# Minibinder variants against an Anaerobacillus sulfurtransferase

The target is a sulfurtransferase from Anaerobacillus: MNIILISTLILCLFYLYQRYFPIWYVPNMDGVNVNSGNHIVYLDVRDYQDASHNPVQGAFNLPYAYLKRHHDQISSCQVVVVASDPVLKNLSIRFLKGHGFKVVGYQLIK

The starting binder is: SELIEFLRRLLAIFERERRIVIAMIERAIRDGLEARRRGIGGPIAQEEYRADPYMDQYYFRSTIIRLLRRLLAEAEAEAAA

Computed backbone of the complex, before any changes:
Amino acid sequence: MNIILISTLILCLFYLYQRYFPIWYVPNMDGVNVNSGNHIVYLDVRDYQDASHNPVQGAFNLPYAYLKRHHDQISSCQVVVVASDPVLKNLSIRFLKGHGFKVVGYQLIK
Amino acid sequence: SELIEFLRRLLAIFERERRIVIAMIERAIRDGLEARRRGIGGPIAQEEYRADPYMDQYYFRSTIIRLLRRLLAEAEAEAAA
């Protein structure tokens, strides 16, 4: 009982800390233009509809929902994340860092 | 009790976040279906229709919710005794 209670509370607190702790050193790179195919790839994690409506020139569109199965199709391990909102940005950056990518920055584009 | 109230607050947080994840899954599925219909998103959109990273987020929260519900039920039973 006490061990399970303590373990569950520690997991909950650790999760909440990770959930609310800002991603400190990934800078906002709005307005920076980098050609696709360099050692840094612009990865557009927005849904297909959003990326189709307002395309980011030279970016590789692969929505967050597809990252687990298809992150091997990203042509570089160094990426700039293009996202529609801070929640999607944070989810994507955390996933990518957990899978060996270096996230050098992000852009927020509707 | 303070423990019971703390557990209730934690449970409410995780339940709310799971509802948000469910909404994200539903949106991702709709987006994938529409992308197939319109022929956008290339081969990945045409062959794969999954929301696996969102499903992982859902399963983690479901596990924590189950544990919190069990702990809360035990705490409430002890307080009633």
């Amino acid at each position: 009982m006490n061990i399970i209670l303590i373990s569950t509370l520690i997991l909950c607190l650790f999760y909440l800390y990770q959930r609310y702790f800002p991603i400190w050193y990934v800078p906002n790179m709005d307005g920076v233009n980098v050609n696709s195919g360099n050692h840094i790839v612009y990865l557009d994690v927005r849904d297909y509809q959003d990326a189709s409506h307002n395309p980011v020139q030279g970016a590789f569109n692969l929505p967050y929902a597809y990252l687990k199965r298809h992150h091997d199709q990203i042509s570089s391990c160094q990426v700039v994340v293009v996202a529609s909102d801070p929640v999607l940005k944070n989810l994507s950056i955390r996933f990518l860092k957990g899978h060996g990518f270096k996230v050098v920055g992000y852009q927020l584009i509707k | 009790s303070e423990l019971i109230e703390f557990l209730r607050r934690l449970l409410a947080i995780f339940e709310r976040e799971r509802r948000i994840v469910i909404a994200m899954i539903e949106r991702a599925i709709r987006d994938g279906l529409e992308a197939r219909r319109r022929g956008i998103g290339g081969p990945i959109a045409q062959e794969e229709y999954r929301a696996d990273p969102y499903m992982d987020q859902y399963y983690f929260r479901s596990t924590i919710i189950r544990l919190l519900r069990r702990l809360l039920a035990e705490a409430e039973a002890e307080a009633a005794a």

Every structure and binding effect described here is computed, not measured.

## Glutamate in place of Met24

In the starting binder, the first parent, Met24 on helix 1 rests against target Leu91. With glutamate there, predicted affinity falls sharply. The mutant has no reliable placement on the target, perhaps because a charge is costly beside leucine.

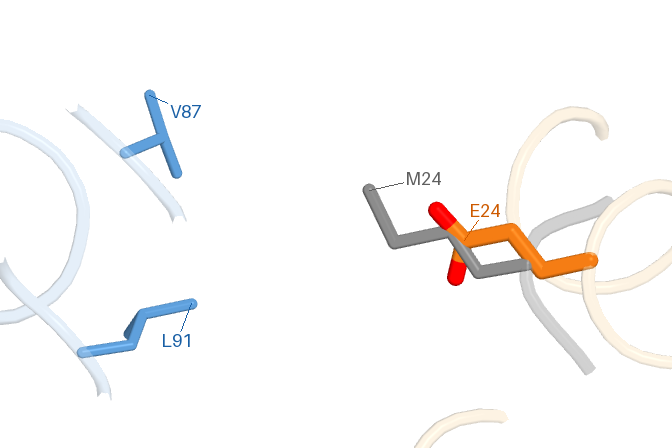
Glutamate (orange) in place of Met24 (gray), with target Val87 and Leu91 (blue). These views use one predicted model apiece and draw its polar contacts as dashes; the discussion ignores those that don't recur across predictions.

## Methionine in place of Pro53

Pro53, early in the binder's helix 2, touches target Tyr64, Ala65 and Lys68. The predicted effect of methionine is strongly negative. No dependable complex emerges; the compact, rigid ring may fit this patch better than a long, flexible chain.

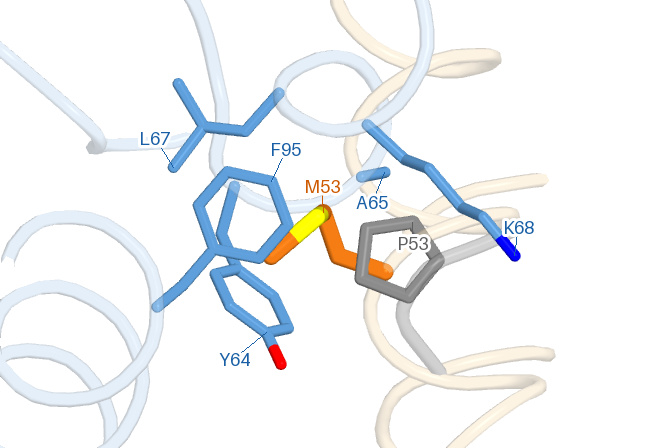
Methionine in place of Pro53, overlaid on the parent's pose, with target Tyr64, Ala65 and Lys68.

## Leucine in place of Glu48

Glu48, in the binder's loop, lies against target Tyr66 and forms a salt bridge with Arg69. The leucine mutant is expected to be a much weaker binder. Its position is uncertain, but losing the charge pair is a plausible cause.

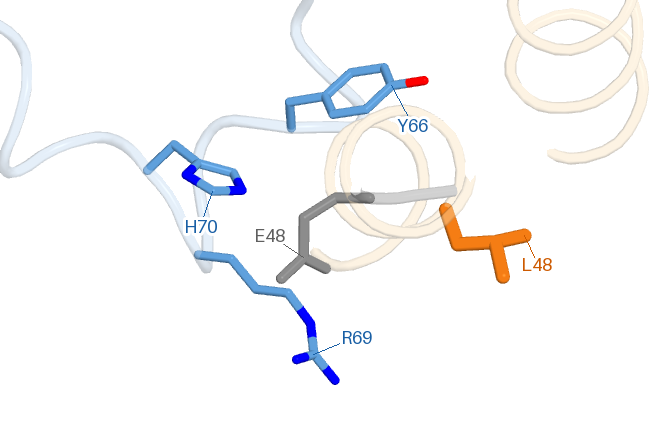
Leucine in place of Glu48, overlaid on the parent's pose, with target Tyr66, Arg69 and His70.

## Lysine in place of Glu17

Glu17 on helix 1 hydrogen-bonds to target Tyr15 and pairs with Arg19. Predicted affinity decreases greatly with lysine. The mutant cannot be placed with confidence, probably because the replacement turns attraction to the arginine into repulsion.

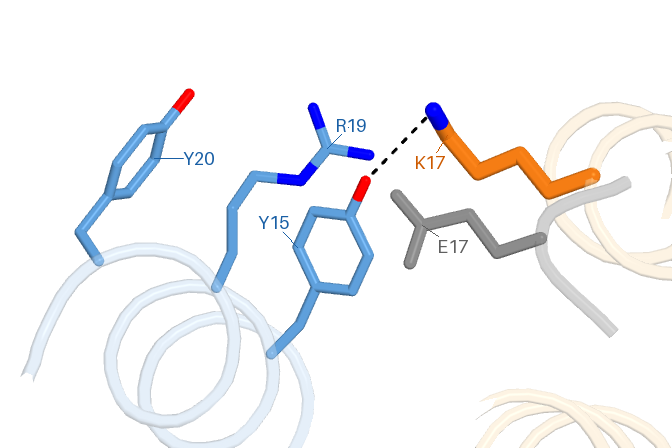
Lysine in place of Glu17, with target Tyr15, Arg19 and Tyr20.

## Phenylalanine in place of Leu10

Leu10 on helix 1 touches target Cys12. Phenylalanine leaves predicted affinity about the same and is not kept. The ring meets target Leu9 instead, apparently trading one hydrophobic contact for another. Elsewhere, binder Arg38 gains a hydrogen bond to target Gln49, and binder Glu74 leaves target Met1.

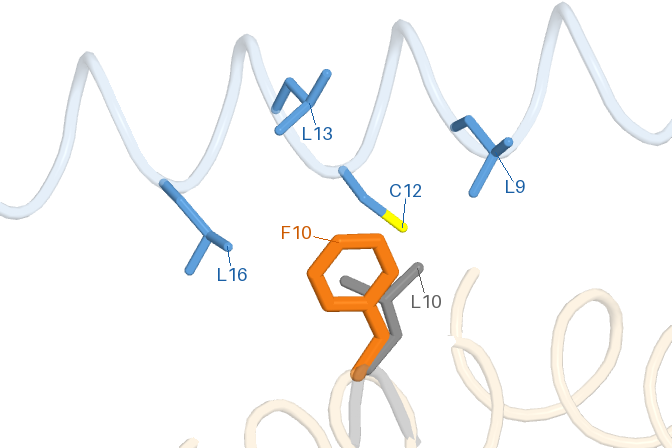
Phenylalanine in place of Leu10, with target Leu9 and Cys12.

## Tryptophan in place of Ala35

Ala35, late in helix 1, sits against target Tyr48. With tryptophan, the modelled interface deteriorates severely. No trustworthy bound arrangement results, and the large ring may simply lack room.

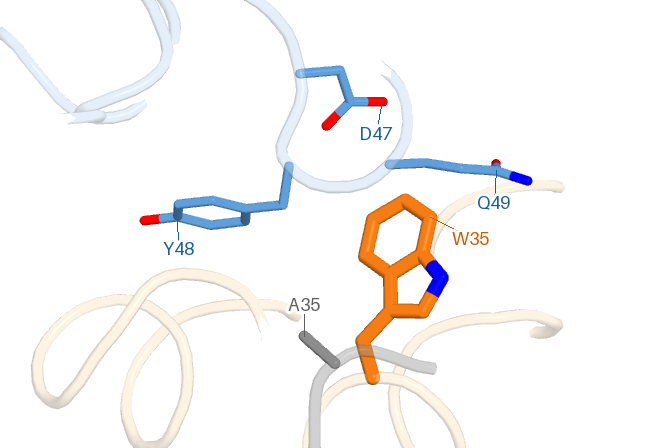
Tryptophan in place of Ala35, with target Asp47, Tyr48 and Gln49.

## Methionine in place of Ile40

Ile40 reaches the same target Tyr48 from the binder's loop. Predicted affinity falls steeply with methionine. The new contacts are uncertain, but both side chains are hydrophobic, which suggests that isoleucine's branched shape matters.

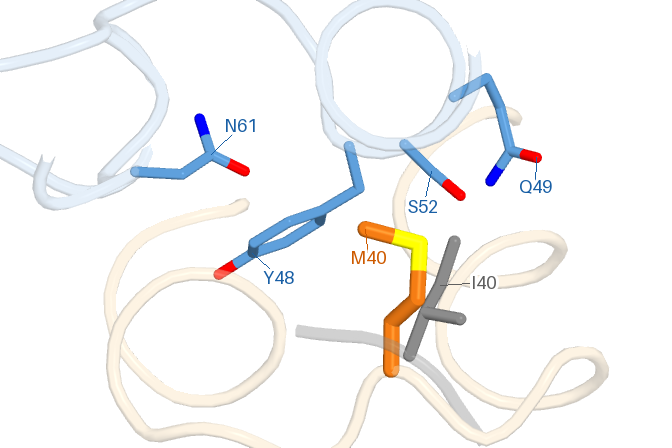
Methionine in place of Ile40, overlaid on the parent's pose, with target Tyr48, Gln49 and Ser52.

## Lysine in place of Phe60

Phe60 on helix 2 leans on target Tyr15. Lysine is expected to make a far weaker binder. The mutant finds no convincing fit, likely because a charged chain substitutes poorly for aromatic packing.

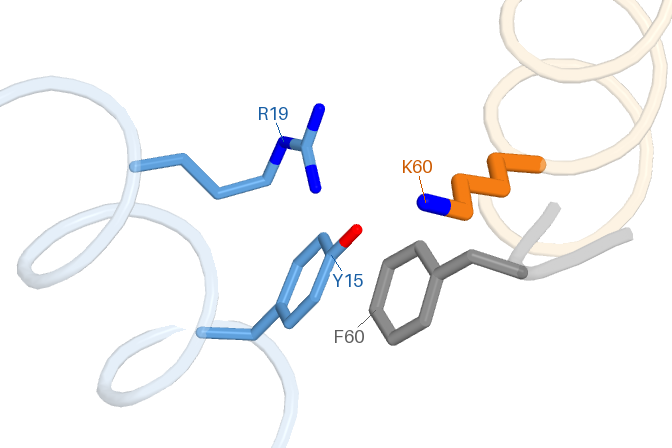
Lysine in place of Phe60, with target Tyr15 and Arg19.

## Valine in place of Ala45

Ala45 in the binder's loop also touches target Tyr48. The predicted effect of valine is neutral, so the parent stays. Valine keeps the contact, suggesting room for a little more bulk, and binder Arg38 again bonds to target Gln49.

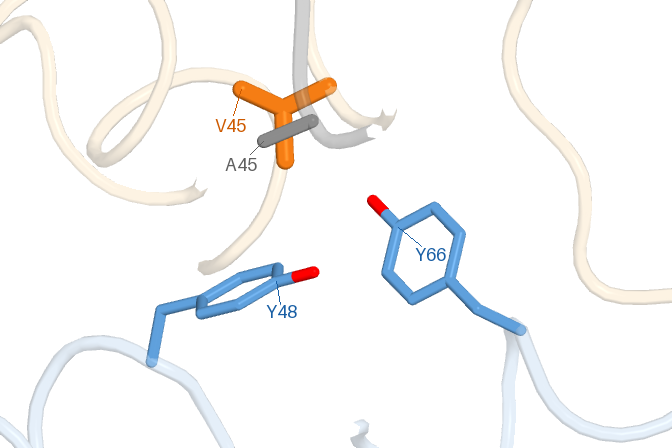
Valine in place of Ala45, with target Tyr48 and Tyr66.

## Proline in place of Tyr49

Tyr49 in the binder's loop only grazes target Tyr66. With proline, predicted affinity rises, and this mutant becomes the parent. Proline's contact is just as marginal. Binder Arg38 bonds to target Gln49, but it also does so in the neutral mutants above, so contacts do not explain the gain. Proline may stiffen the loop in a useful shape.

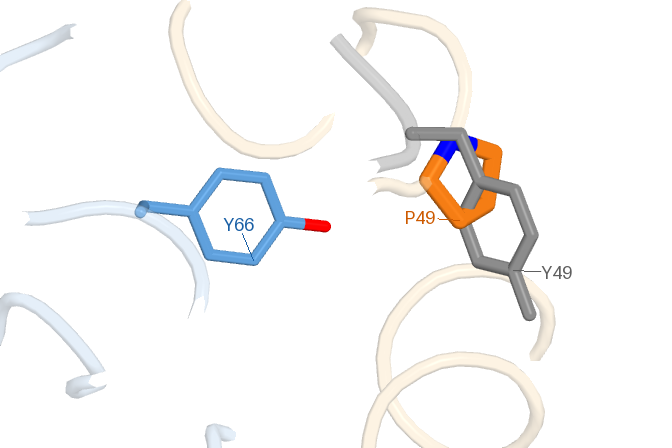
Proline in place of Tyr49, with target Tyr66.

## Lysine in place of Ile44

Ile44 in the binder's loop nestles among target Leu62, Tyr66, His70 and Gln73. The modelled interface deteriorates greatly with lysine. Of those partners only Leu62 and His70 remain, although binder Arg27 gains a salt bridge to target Asp50. Lost packing and a charge in a partly hydrophobic site are the likely costs.

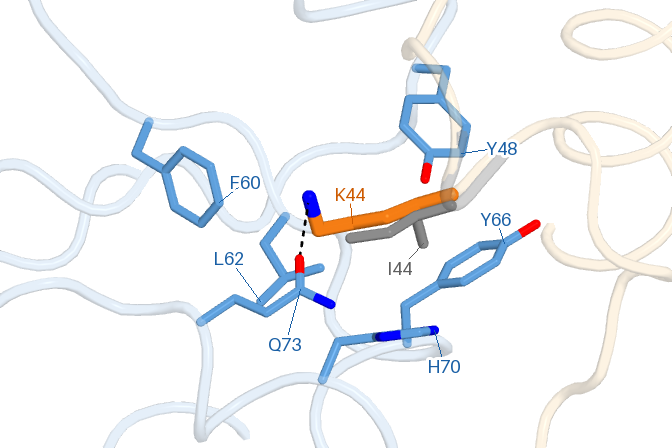
Lysine in place of Ile44, with target Leu62, Tyr66, His70 and Gln73.

## Threonine in place of Ala35

This replacement enlarges binder Ala35, beside target Tyr48, less than tryptophan does. Predicted affinity decreases sharply. The bound geometry is again unresolved, and the two mutants together suggest a space that suits only a very small side chain.

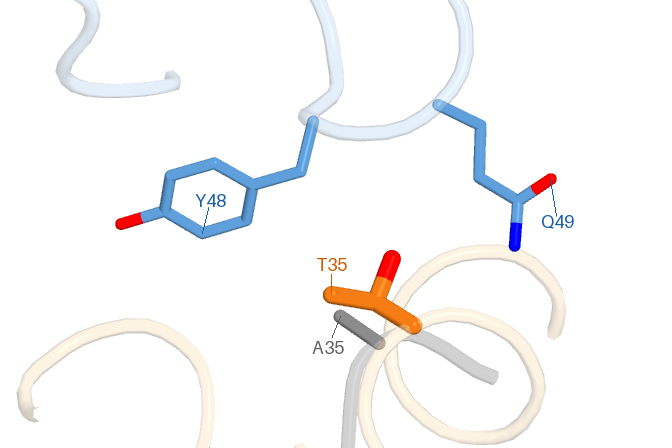
Threonine in place of Ala35, with target Tyr48 and Gln49.

## Tyrosine in place of Glu17

The parent's Glu17 touches and hydrogen-bonds to target Tyr15 while pairing with Arg19. The predicted effect of tyrosine is negative. It lies against target Arg19 and hydrogen-bonds to it, but gives up the salt bridge and the Tyr15 contacts. These losses seem to outweigh a new pairing of binder Arg27 with target Asp50.

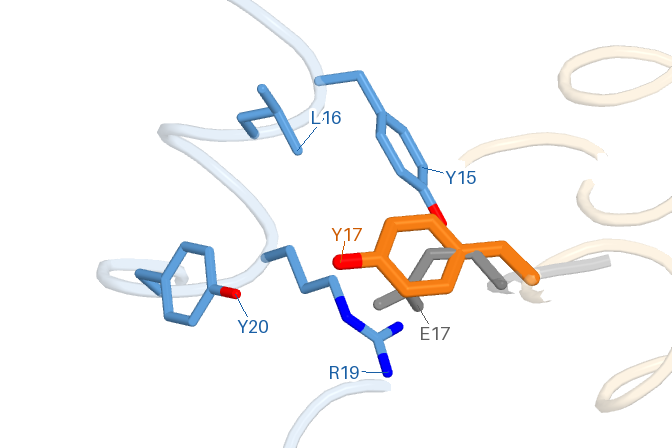
Tyrosine in place of Glu17, with target Tyr15, Arg19 and Tyr20.

## Alanine in place of Arg50

Arg50 in the binder's loop presses against target Arg69, bringing like charges together. Predicted affinity increases with alanine, which is carried forward alongside Pro49. Alanine touches target Tyr66 and Arg69, and relief of repulsion probably explains the gain. Among other shifts, binder Asp52 settles against target Arg69, and binder Arg27 pairs with target Asp50.

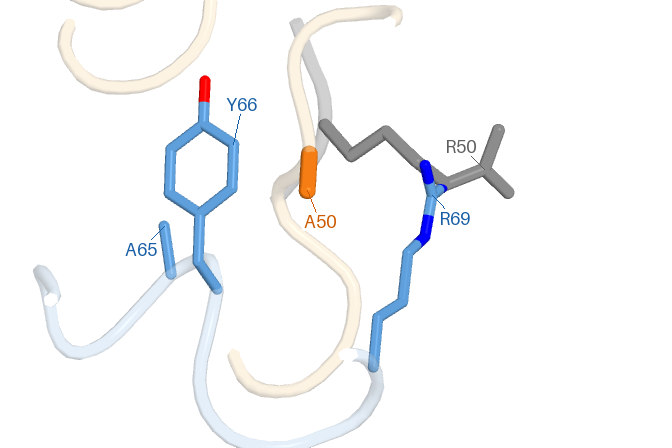
Alanine in place of Arg50, with target Ala65, Tyr66 and Arg69.

## Valine in place of Arg61

Arg61 on helix 2 touches and hydrogen-bonds to target Tyr15, close to the positive Arg19. With valine, the modelled interface improves greatly, making this mutant the parent. Valine still contacts target Tyr15, binder Gln57 bonds to target Arg19, and binder Phe14 and Glu17 reach target Leu16 and Tyr20, respectively. Removing the repulsion appears to outweigh several lost contacts, including the hydrogen bonds from binder positions 17 and 61 to target Tyr15.

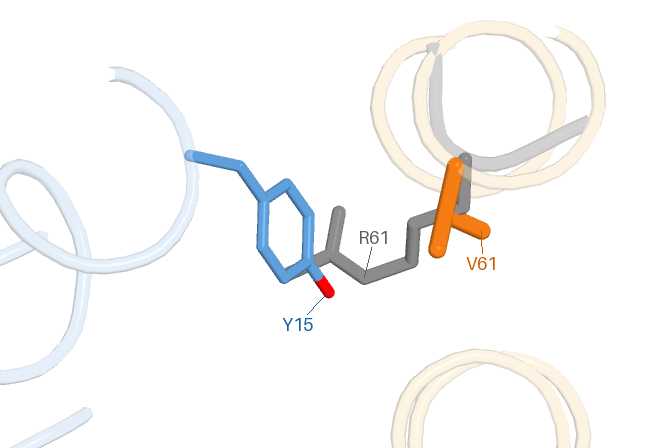
Valine in place of Arg61, with target Tyr15.

## Leucine in place of Arg27

Arg27 on helix 1 now forms salt bridges with target Asp47 and Asp50. Predicted affinity holds roughly steady with leucine, and the parent stays. Leucine makes no lasting target contact, so the bridges may contribute little overall, as is common for charge pairs exposed to water.

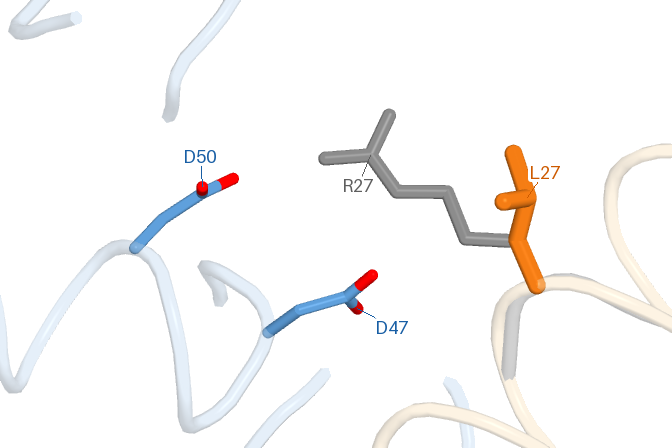
Leucine in place of Arg27, with target Asp47 and Asp50.

## Proline in place of Ile44

The parent's Ile44 still contacts target Leu62, Tyr66, His70 and Gln73. The proline mutant is expected to bind about equally well and is not kept. Proline has no consistent target partner, and binder Ile40 and Ala45 leave target Tyr48. The loop seems to compensate by rearranging: binder Pro43 meets target Tyr66, while binder Glu47 and Glu48 engage target Arg69.

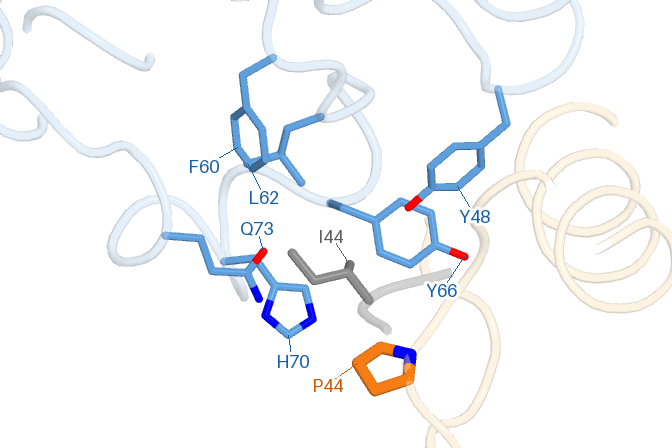
Proline in place of Ile44, with target Tyr48, Leu62, Tyr66, His70 and Gln73.

## The design with Pro49, Ala50 and Val61

The highest-ranked design carries proline in place of Tyr49, alanine in place of Arg50 and valine in place of Arg61. It is expected to be a much stronger binder than the start, and its interface is modelled with confidence.

Its sequence is: SELIEFLRRLLAIFERERRIVIAMIERAIRDGLEARRRGIGGPIAQEEPAADPYMDQYYFVSTIIRLLRRLLAEAEAEAAA

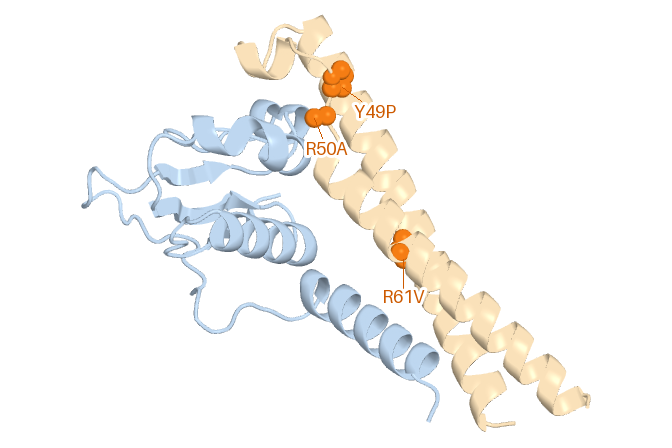
The final complex, with the target pale blue, the binder pale orange and the replaced side chains as orange spheres.

Around target Tyr15 and Arg19, the predictions favor glutamate at binder position 17, phenylalanine at 60 and an uncharged side chain such as valine at 61. Around target Tyr64, Tyr66 and Arg69, they favor proline at binder positions 49 and 53 and alanine at 50. Beside target Tyr48, they prefer alanine at binder position 35 and isoleucine at 40, with alanine or valine at 45. Binder Met24 and Glu48 look worth keeping, although neither holds a steady contact in the final model.

The predictions tolerate phenylalanine at binder position 10, leucine at 27 and proline at 44. They disfavor added bulk at 35, the charged replacements tried at 24, 44 and 60, and positive side chains facing target Arg19 or Arg69.